# Mutating an antibody Fv against a DUF433 domain-containing protein

Target, a DUF433 domain-containing protein from Actinomycetota: MDLTSIIHMQPGVRGGQPCFKGTRISVNDVLDYLASGMSSDEIIADFPELTAVHIQAAIEFAALPERHLATPV

Starting Fv, heavy (VH) and light (VL) chains: VH: EVKLVESGGGLVQPGGSRKLSCAASGFTLSGYGMAWVRQAPGKGPEWVAFIFFVGDEAYYADTVTGRFTISRENAKNTLYLEMSSLRSEDTAMYYCARWTQTPGGDYVYEYWGQGTSVTVSS VL: DVVMTQTPLSLPVSLGDQASISCRSSQSLLDDGGDTYLHWYLQKPGQSPKLLIYKVSNRASGVPDRFSGSGSGTDFTLKISRVEAEDLGVYFCSQDLESPVTFGGGTKLEIK

Here is the predicted structure of the unmutated complex.
């Protein structure tokens, strides 16, 4: 999917965390909820501005290893 | 090692234009969010522009929106700031900065260049 | 915009002294996720700012343990337990919880 249409990172929004466009809900919030055992439906119930597309986008963003790599020292 | 070197500053008349460059070494620039931050003499830093590493999406401070353009040229590992309609309040040292992930997973401006000076004189 | 106010503007010290620098924000910097997005930078004479402390109390890589940060909400403190010559310069706090990112006006740490 086109992640740039769904996920934004910018200075001054929640410390620069990746957030869903038009919201202050972070990719990490969603990943943390999934890791704690919440289902997609439970997450969407708690954050009604989210959809199943947002949940999938969070997973795909986290799987982008080149976007998470820092230059080795 | 990570290095950032700015160039292209100088004296400009009001209403003029200037293109700043930031040459990156020690890392692949396209894999990171990059920013321009400026500092007027005797003042604290002021964020100017940011370019995101996914899709090269750009963000601007309200004070520069419509006048400045951030971009990068991956083949040259170089970040740019094109400035137009320059005003005296744009006078500052201009730094490029790499948006670097901390061990805690958050992003901060950990690496800054030495800066290039832009003076807009009336 | 979130206003960052630093005190004092100038802090004269002798080498070996403890130094304490205050930063206040016009609104809480506590994020809903539990983190507080307050950072400290040091700008040595003739140099660019360098990250010193992130998220209140975490030292950046290579920063000696004589630097410590504390605080919560709107009130934050940077302490230097024993000032050394390389610690002299201007200290800036910053926040990146709310757009636009803003910085304090600085505290100059200087001899005498």
């Amino acid at each position: 999917m086109d992640l740039t249409s769904i996920i934004h990172m910018q200075p001054g929004v929640r410390g620069g965390q990746p957030c869903f466009k038009g919201t202050r809900i972070s990719v990490n919030d969603v990943l943390d909820y999934l890791a704690s055992g919440m289902s997609s439906d439970e997450i969407i119930a708690d954050f009604p501005e989210l959809t199943a597309v947002h949940i999938q986008a969070a997973i795909e963003f986290a799987a982008l290893p080149e976007r998470h790599l820092a230059t080795p020292v | 090692e990570v290095k950032l070197v700015e160039s292209g500053g100088g004296l400009v008349q009001p209403g003029g234009s200037r293109k700043l460059s930031c040459a990156a070494s020690g890392f692949t620039l396209s894999g990171y969010g990059m920013a321009w931050v400026r500092q007027a003499p005797g003042k604290g830093p002021e964020w100017v522009a940011f370019i995101f590493f996914v899709g090269d999406e750009a963000y601007y401070a309200d004070t520069v929106t419509g006048r400045f353009t951030i971009s990068r040229e991956n083949a040259k590992n170089t970040l740019y700031l094109e400035m137009s309609s320059l005003r005296s309040e744009d006078t500052a040292m201009y730094y490029c900065a790499r948006w670097t992930q901390t061990p805690g997973g958050d992003y901060v401006y950990e690496y800054w260049g030495q800066g290039t000076s832009v003076t807009v004189s009336s | 915009d979130v206003v960052m106010t630093q005190t004092p503007l100038s802090l004269p010290v002798s080498l070996g002294d403890q130094a304490s620098i205050s930063c206040r924000s016009s609104q809480s910097l506590l994020d809903d996720g539990g983190d507080t997005y307050l950072h400290w930078y040091l700008q040595k004479p003739g140099q660019s700012p360098k990250l010193l402390i992130y998220k209140v109390s975490n030292r950046a890589s290579g920063v000696p343990d004589r630097f410590s940060g504390s605080g919560s909400g709107t009130d934050f403190t940077l302490k230097i337990s024993r000032v050394e010559a390389e610690d002299l310069g201007v200290y800036f706090c910053s926040q990146d919880l709310e757009s636009p990112v803003t910085f304090g006006g600085g505290t100059k740490l200087e001899i005498k």

The site centred on a target loop running from I7 to Q17, flanked by helical T4 and S5, by K21 and R24, and by residues near the C-terminus. The heavy chain covered target H8 to P11, largely with aromatic side chains. Light CDR-L3 hydrogen-bonded backbone to backbone with target G12, R14 and G15, while light D31 and E98 formed salt bridges with target R14 and R24, respectively.

Nothing was tested at the bench, so all structures and changes in binding are a model's predictions. Numbering is sequential along each chain and follows no antibody scheme.

## Candidate 1: light L97Y

Light L97 hydrogen-bonded through its backbone to target R14 and R24. With tyrosine there, predicted affinity fell. Y97 lay against target R24 and kept that hydrogen bond, but lost the one to R14. The ring may have pulled the CDR-L3 backbone out of line.

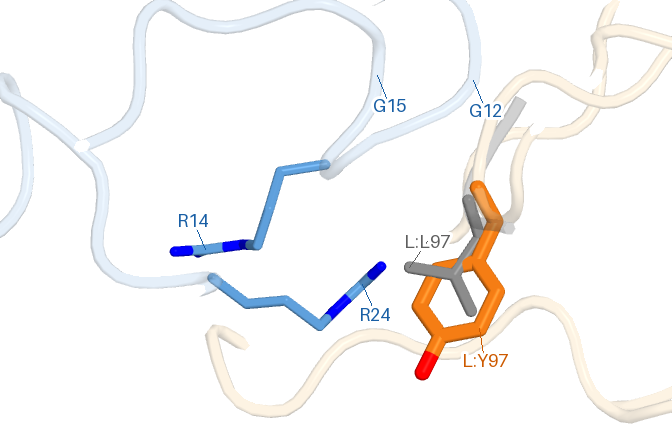
Light L97Y beside target G12, R14, G15 and R24, with the old side chain gray, the new one orange and the target's residues blue. Each close-up shows one of several predicted models, with close polar atoms joined by dashes; some don't hold up in repeat predictions, and the text doesn't count them.

## Candidate 2: light D96Y

Light D96 rested on target G15 and shared a backbone hydrogen bond with it. Predicted affinity fell relative to the starting design. The model could not place the variant reliably, so new contacts were unknown; a tyrosine may be too large where the backbones meet so closely.

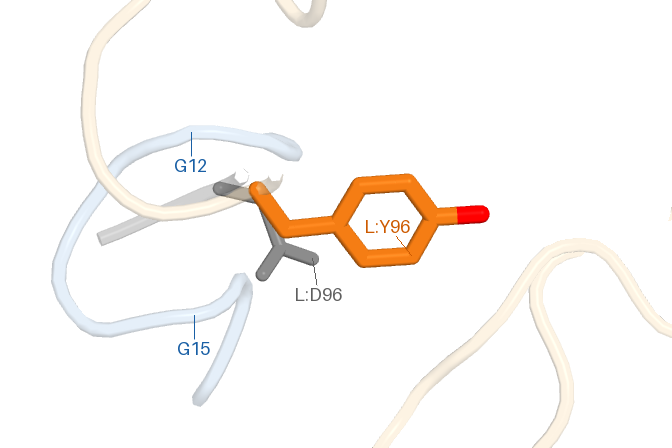
Light D96Y with target G12 and G15.

## Candidate 3: heavy E57V + light D96Q

Heavy E57 only grazed target T4, H8 and K21, while light D96 held target G15. The pair lowered predicted affinity. No dependable pose emerged, and the loss of either acidic side chain could have been responsible.

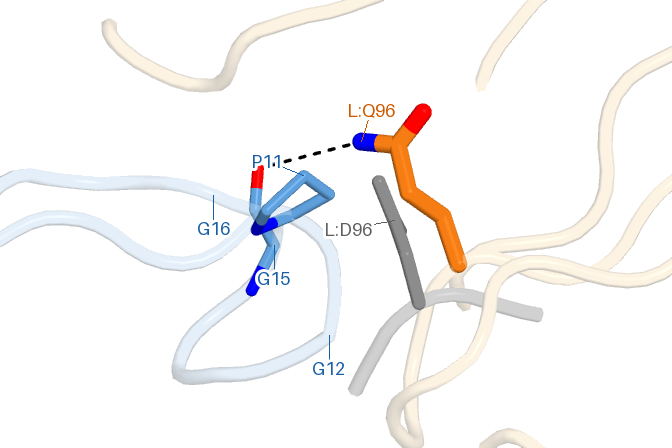
Light D96Q near target P11, G12, G15 and G16.

## Candidate 4: heavy G31M + heavy F52Y

Heavy G31 had no lasting contact with the target, and heavy F52 leaned on target M9. Predicted affinity rose, and this candidate became the running best. Y52 contacted target H8 and M9 and hydrogen-bonded to the M9 backbone, while M31 just reached target T71. A hydroxyl meeting exposed loop backbone was a plausible source of the gain, though the mutations were not tried separately.

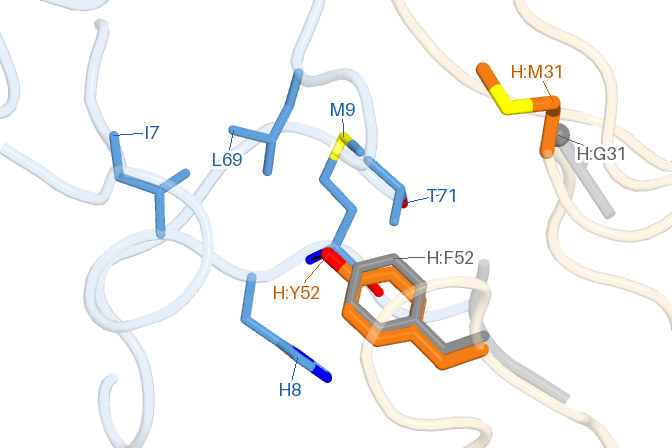
Heavy F52Y + G31M, with the old binder laid onto the new pose, near target I7, H8, M9, L69 and T71.

## Candidate 5: heavy E57Q + light V101Y

In the running best, heavy E57 hydrogen-bonded to target H8 and formed a salt bridge with K21; light V101 sat against target P11. Predicted affinity fell sharply. The pose was too uncertain to read. Glutamine cannot form the salt bridge and tyrosine might crowd the proline, so either could have contributed.

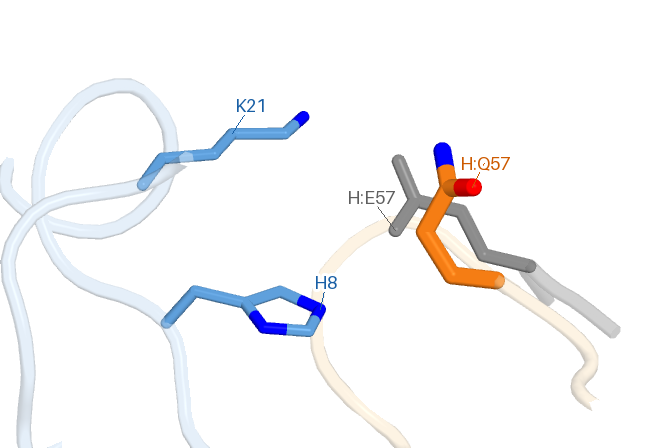
Heavy E57Q, laid onto the earlier design's pose, with target H8 and K21.

## Candidate 6: heavy Y59S + light D96Q

Heavy Y59 hydrogen-bonded to target H8 and covered Q10, and light D96 lay on target G15. A large fall in predicted affinity followed, with no reliable placement of the Fv. Both candidates carrying light Q96 lacked a clear pose, hinting that a longer side chain fitted poorly there, although each included another mutation.

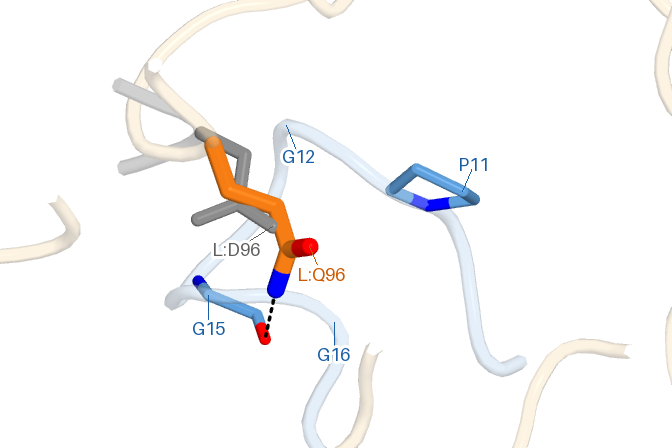
Light D96Q beside target P11, G12, G15 and G16.

## Candidate 7: heavy Y59Q + light S99T

Heavy Y59 contacted target H8 and Q10, while light S99 nestled against target G12 with a backbone hydrogen bond. Predicted affinity held roughly level, and the running best was kept. In a shifted pose, Q59 only brushed target Q10 and P11, and T99 rested on P11 instead of G12. New contacts, including a salt bridge from light D32 to target R24, may have offset losses such as the one from heavy E57 to target K21.

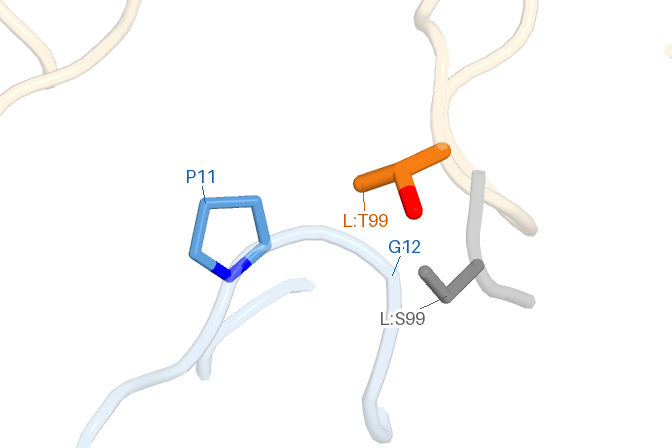
Light S99T with target P11 and G12.

## Candidate 8: heavy W99E + light L97V

Heavy W99 spanned target M9, Q10, P11 and G16; light L97 made backbone hydrogen bonds to target R14 and R24. Predicted affinity fell. The pose moved, E99 scarcely reached target M9, and V97 kept only the bond to R24. Replacing a broad ring with a small charged group probably left the loop poorly supported, though V97 may have shared the blame.

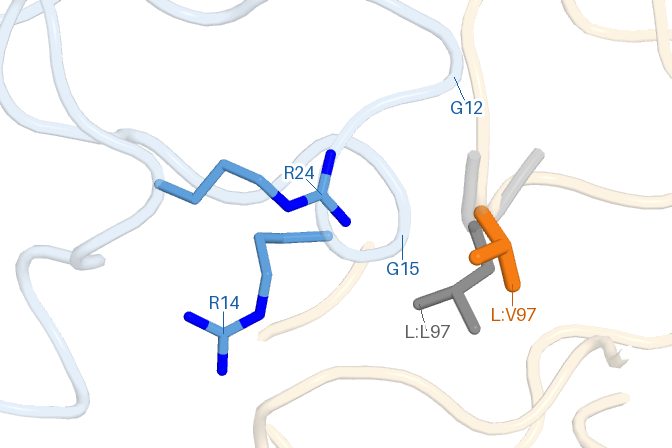
Light L97V near target G12, R14, G15 and R24.

## Candidate 9: light L97E

Light L97 reached target R14 and R24 through its backbone alone. Glutamate raised predicted affinity and was carried into the running best. E97 preserved the backbone bonds and added a salt bridge to target R24. It probably helped by pairing with the arginine's charge without disturbing the R14 bond, which the tyrosine and valine variants had lost.

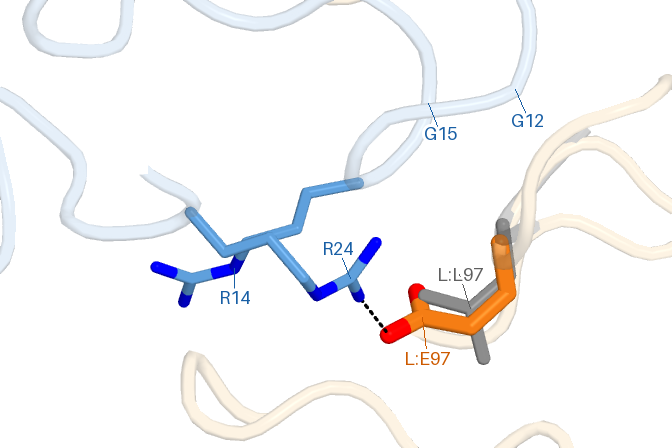
Light L97E with target G12, R14, G15 and R24.

## Candidate 10: heavy W99L

Heavy W99 lay across target M9 to P11 and G16. With leucine as the only change, predicted affinity fell. L99 made only marginal contact with target M9, the pose shifted, and heavy Y52 lost its hydrogen bond to the M9 backbone. Hydrophobicity alone apparently could not replace tryptophan's broad, flat surface.

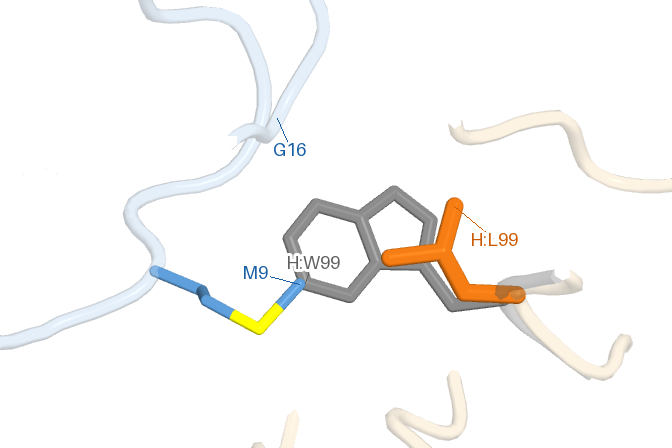
Heavy W99L, with the old binder laid onto the new pose, near target M9 and G16.

## Candidate 11: light S99N

Light S99 touched target G12 and hydrogen-bonded to its backbone. Predicted affinity came out below the running best. N99 kept both interactions. Elsewhere, heavy F53 left target A70 and heavy D106 left target G15, but other contacts appeared, so the interface offered no clear explanation.

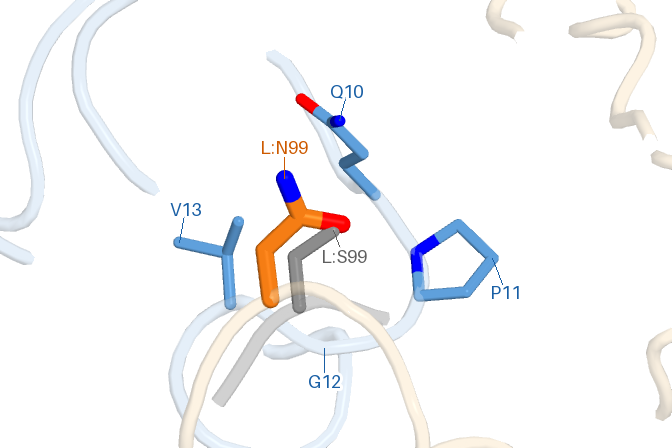
Light S99N beside target Q10, P11, G12 and V13.

## Candidate 12: heavy W99I

This candidate put isoleucine in place of heavy W99, the ring against target M9, Q10, P11 and G16. Predicted affinity fell steeply. I99 made no sustained contact, the pose moved, and the bond from heavy Y52 to target M9 again disappeared. Every smaller replacement had this effect on the pose, suggesting that tryptophan positioned the loop for neighbouring residues too.

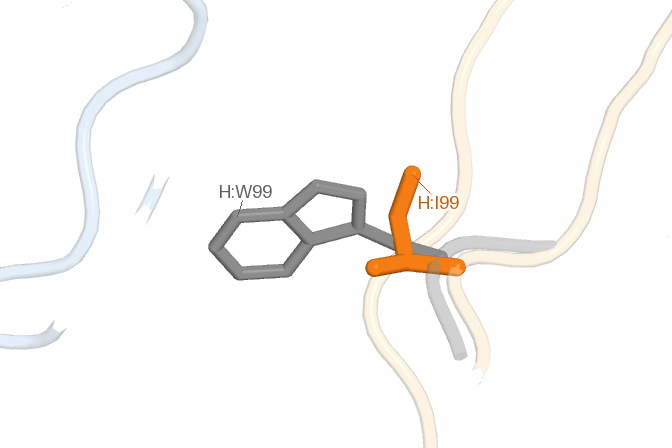
Heavy W99I, with the old binder laid onto the new pose and no target residue close enough to be drawn.

## Candidate 13: heavy Y59K + light D31Y

Heavy Y59 rested on target Q10, and light D31 formed a salt bridge with target R14. Together the mutations brought a large fall in predicted affinity. K59 hydrogen-bonded to target Q10, but Y31 had no stable contact. The salt bridge from heavy E57 to target K21 and the hydrogen bond from light Y37 to target Q17 also vanished. Lost charge pairing was a likely cost, though it could not be assigned to one mutation.

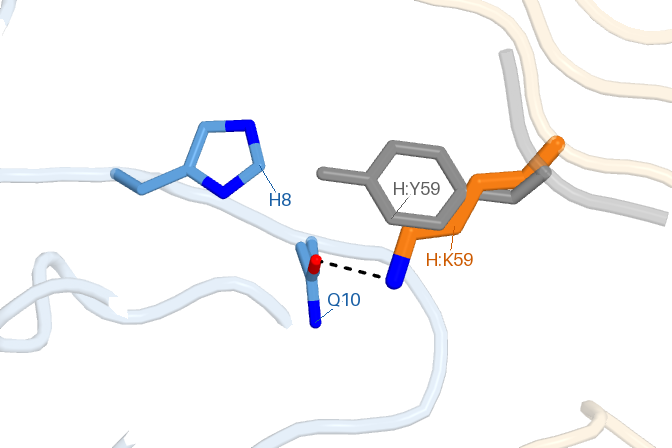
Heavy Y59K with target H8 and Q10.

## Candidate 14: heavy Y52F + light V101M

Heavy Y52 contacted target H8 and M9 and hydrogen-bonded to the M9 backbone; light V101 touched target P11. Predicted affinity fell far below the running best. In an altered pose, F52 met target I7, H8, M9 and F61 without the hydrogen bond, while M101 stayed on P11. The wider nonpolar contact apparently did not compensate for the hydroxyl, although M101 could also have mattered.

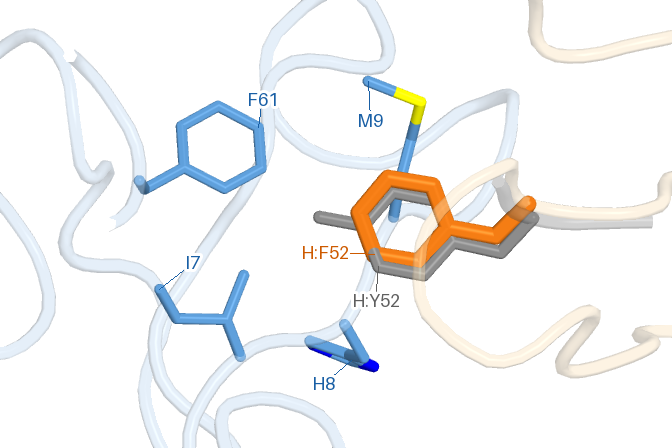
Heavy Y52F, with the old binder laid onto the new pose, near target I7, H8, M9 and F61.

## Candidate 15: heavy Y52F + light G33Q

Heavy Y52 was bonded to the target M9 backbone, and light G33 lay just within reach of target R14. The fall in predicted affinity was large. F52 sat against target I7 and M9, Q33 met target R14 and D29, and the shifted pose took heavy W99 off target Q10 and P11. Similar outcomes with different partner mutations pointed to the missing hydroxyl, without isolating it.

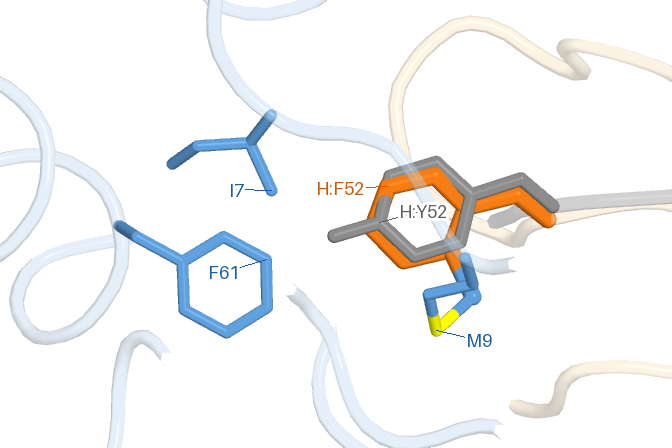
Heavy Y52F, with the old binder laid onto the new pose, beside target I7, M9 and F61.

## Candidate 16: heavy Y59N + light D96N

Heavy Y59 covered target Q10, and light D96 shared a backbone hydrogen bond with target G15. With both changed to asparagine, predicted affinity fell. N59 hydrogen-bonded to target Q10, and N96 kept its bond while settling against G15. Heavy W99 lost contact with target M9 and G16, but the cause of the decline remained unclear.

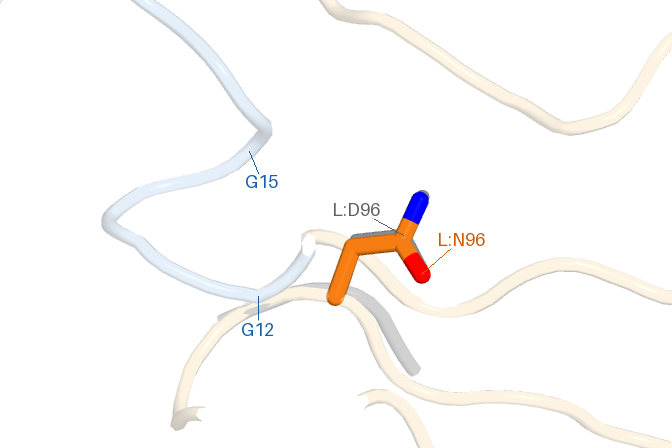
Light D96N with target G12 and G15.

## Candidate 17: heavy M31L + heavy D106S

Heavy M31 lay against target T71, and heavy D106 against target G15. Predicted affinity was essentially unchanged, so neither mutation was carried forward. L31 only skimmed target T71, while S106 maintained the G15 contact. Neither methionine's reach nor aspartate's charge seemed essential here.

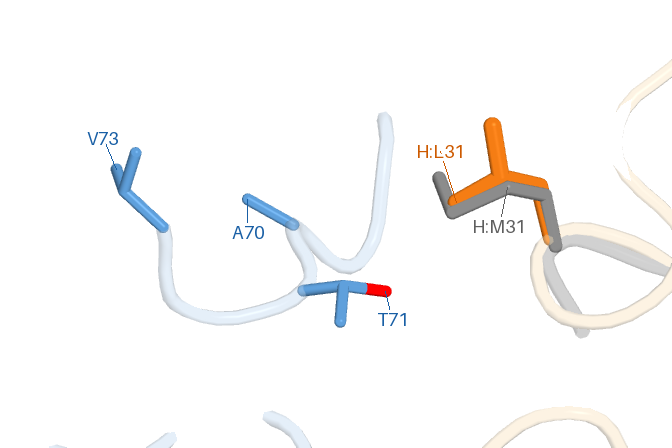
Heavy M31L near target A70, T71 and V73.

## Candidate 18: light D96T + light E98Y

Light D96 was bonded to the target G15 backbone; light E98 was bonded to the target G12 backbone and formed a salt bridge with R24. Predicted affinity rose, making this the running best. T96 made backbone hydrogen bonds with both target G12 and G15, and Y98 lay against R24. Heavy Y59 gained a hydrogen bond to target Q10, and heavy W99 one to the M9 backbone. Light E97 still paired with target R24, which may have freed position 98 to offer the arginine an aromatic face. The separate contributions were unresolved.

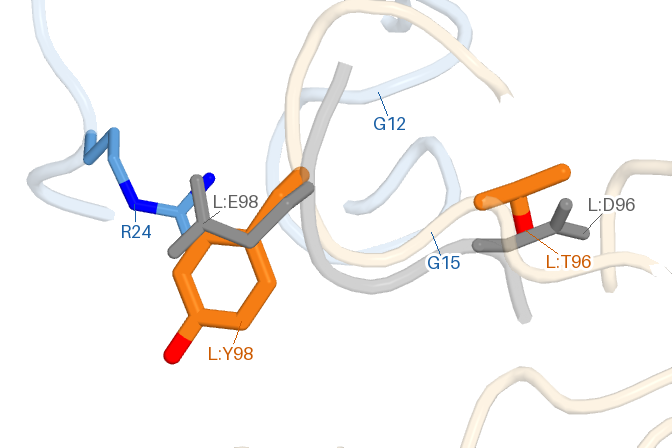
Light D96T + E98Y with target G12, G15 and R24.

## The final design

Candidate 18 was the best overall, carrying heavy G31M + F52Y and light D96T + L97E + E98Y. Its interface was modelled with confidence, and its predicted affinity was far above that of the starting design.

Final sequences: VH: EVKLVESGGGLVQPGGSRKLSCAASGFTLSMYGMAWVRQAPGKGPEWVAFIYFVGDEAYYADTVTGRFTISRENAKNTLYLEMSSLRSEDTAMYYCARWTQTPGGDYVYEYWGQGTSVTVSS VL: DVVMTQTPLSLPVSLGDQASISCRSSQSLLDDGGDTYLHWYLQKPGQSPKLLIYKVSNRASGVPDRFSGSGSGTDFTLKISRVEAEDLGVYFCSQTEYSPVTFGGGTKLEIK

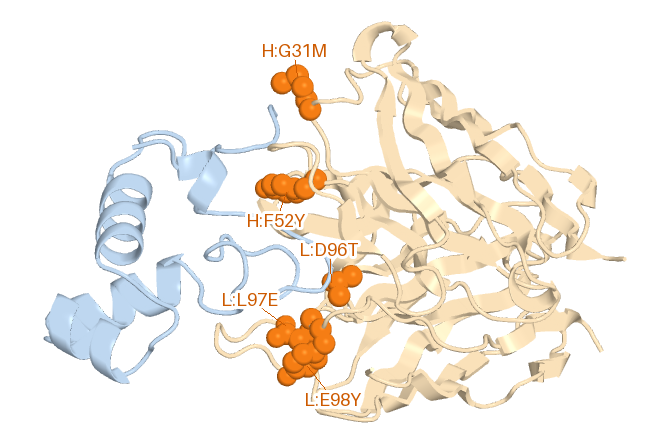
The whole final complex, with the target pale blue, the binder pale orange and side chains that differ from the start as orange spheres.

## What this target wants from a binder

The predictions favoured aromatic side chains that could also hydrogen-bond to the target's H8 to P11 stretch. Tryptophan at heavy 99 had the clearest support, followed by tyrosine at heavy 52, whose hydroxyl reached the target M9 backbone. Heavy Y59 stayed on target Q10, although a candidate with glutamine there fared about as well.

Along target G12 to G15, they favoured a close backbone fit from light CDR-L3, with compact threonine at light 96, serine at light 99 and valine at light 101 against target P11. At target R24, glutamate at light 97 helped by itself, and tyrosine at light 98 suited the design alongside T96. The best design also retained acidic light D31 for target R14 and heavy E57 for target K21, whose replacements were tried only in pairs. Heavy 31 and 106 appeared more tolerant.

The predictions argued against shrinking heavy W99, placing tyrosine at light 96 or 97, and putting asparagine at light 99. With less certainty, they also disfavoured removing the heavy Y52 hydroxyl, using glutamine at light 96, enlarging light V101, and leaving the target's basic residues without an acidic partner.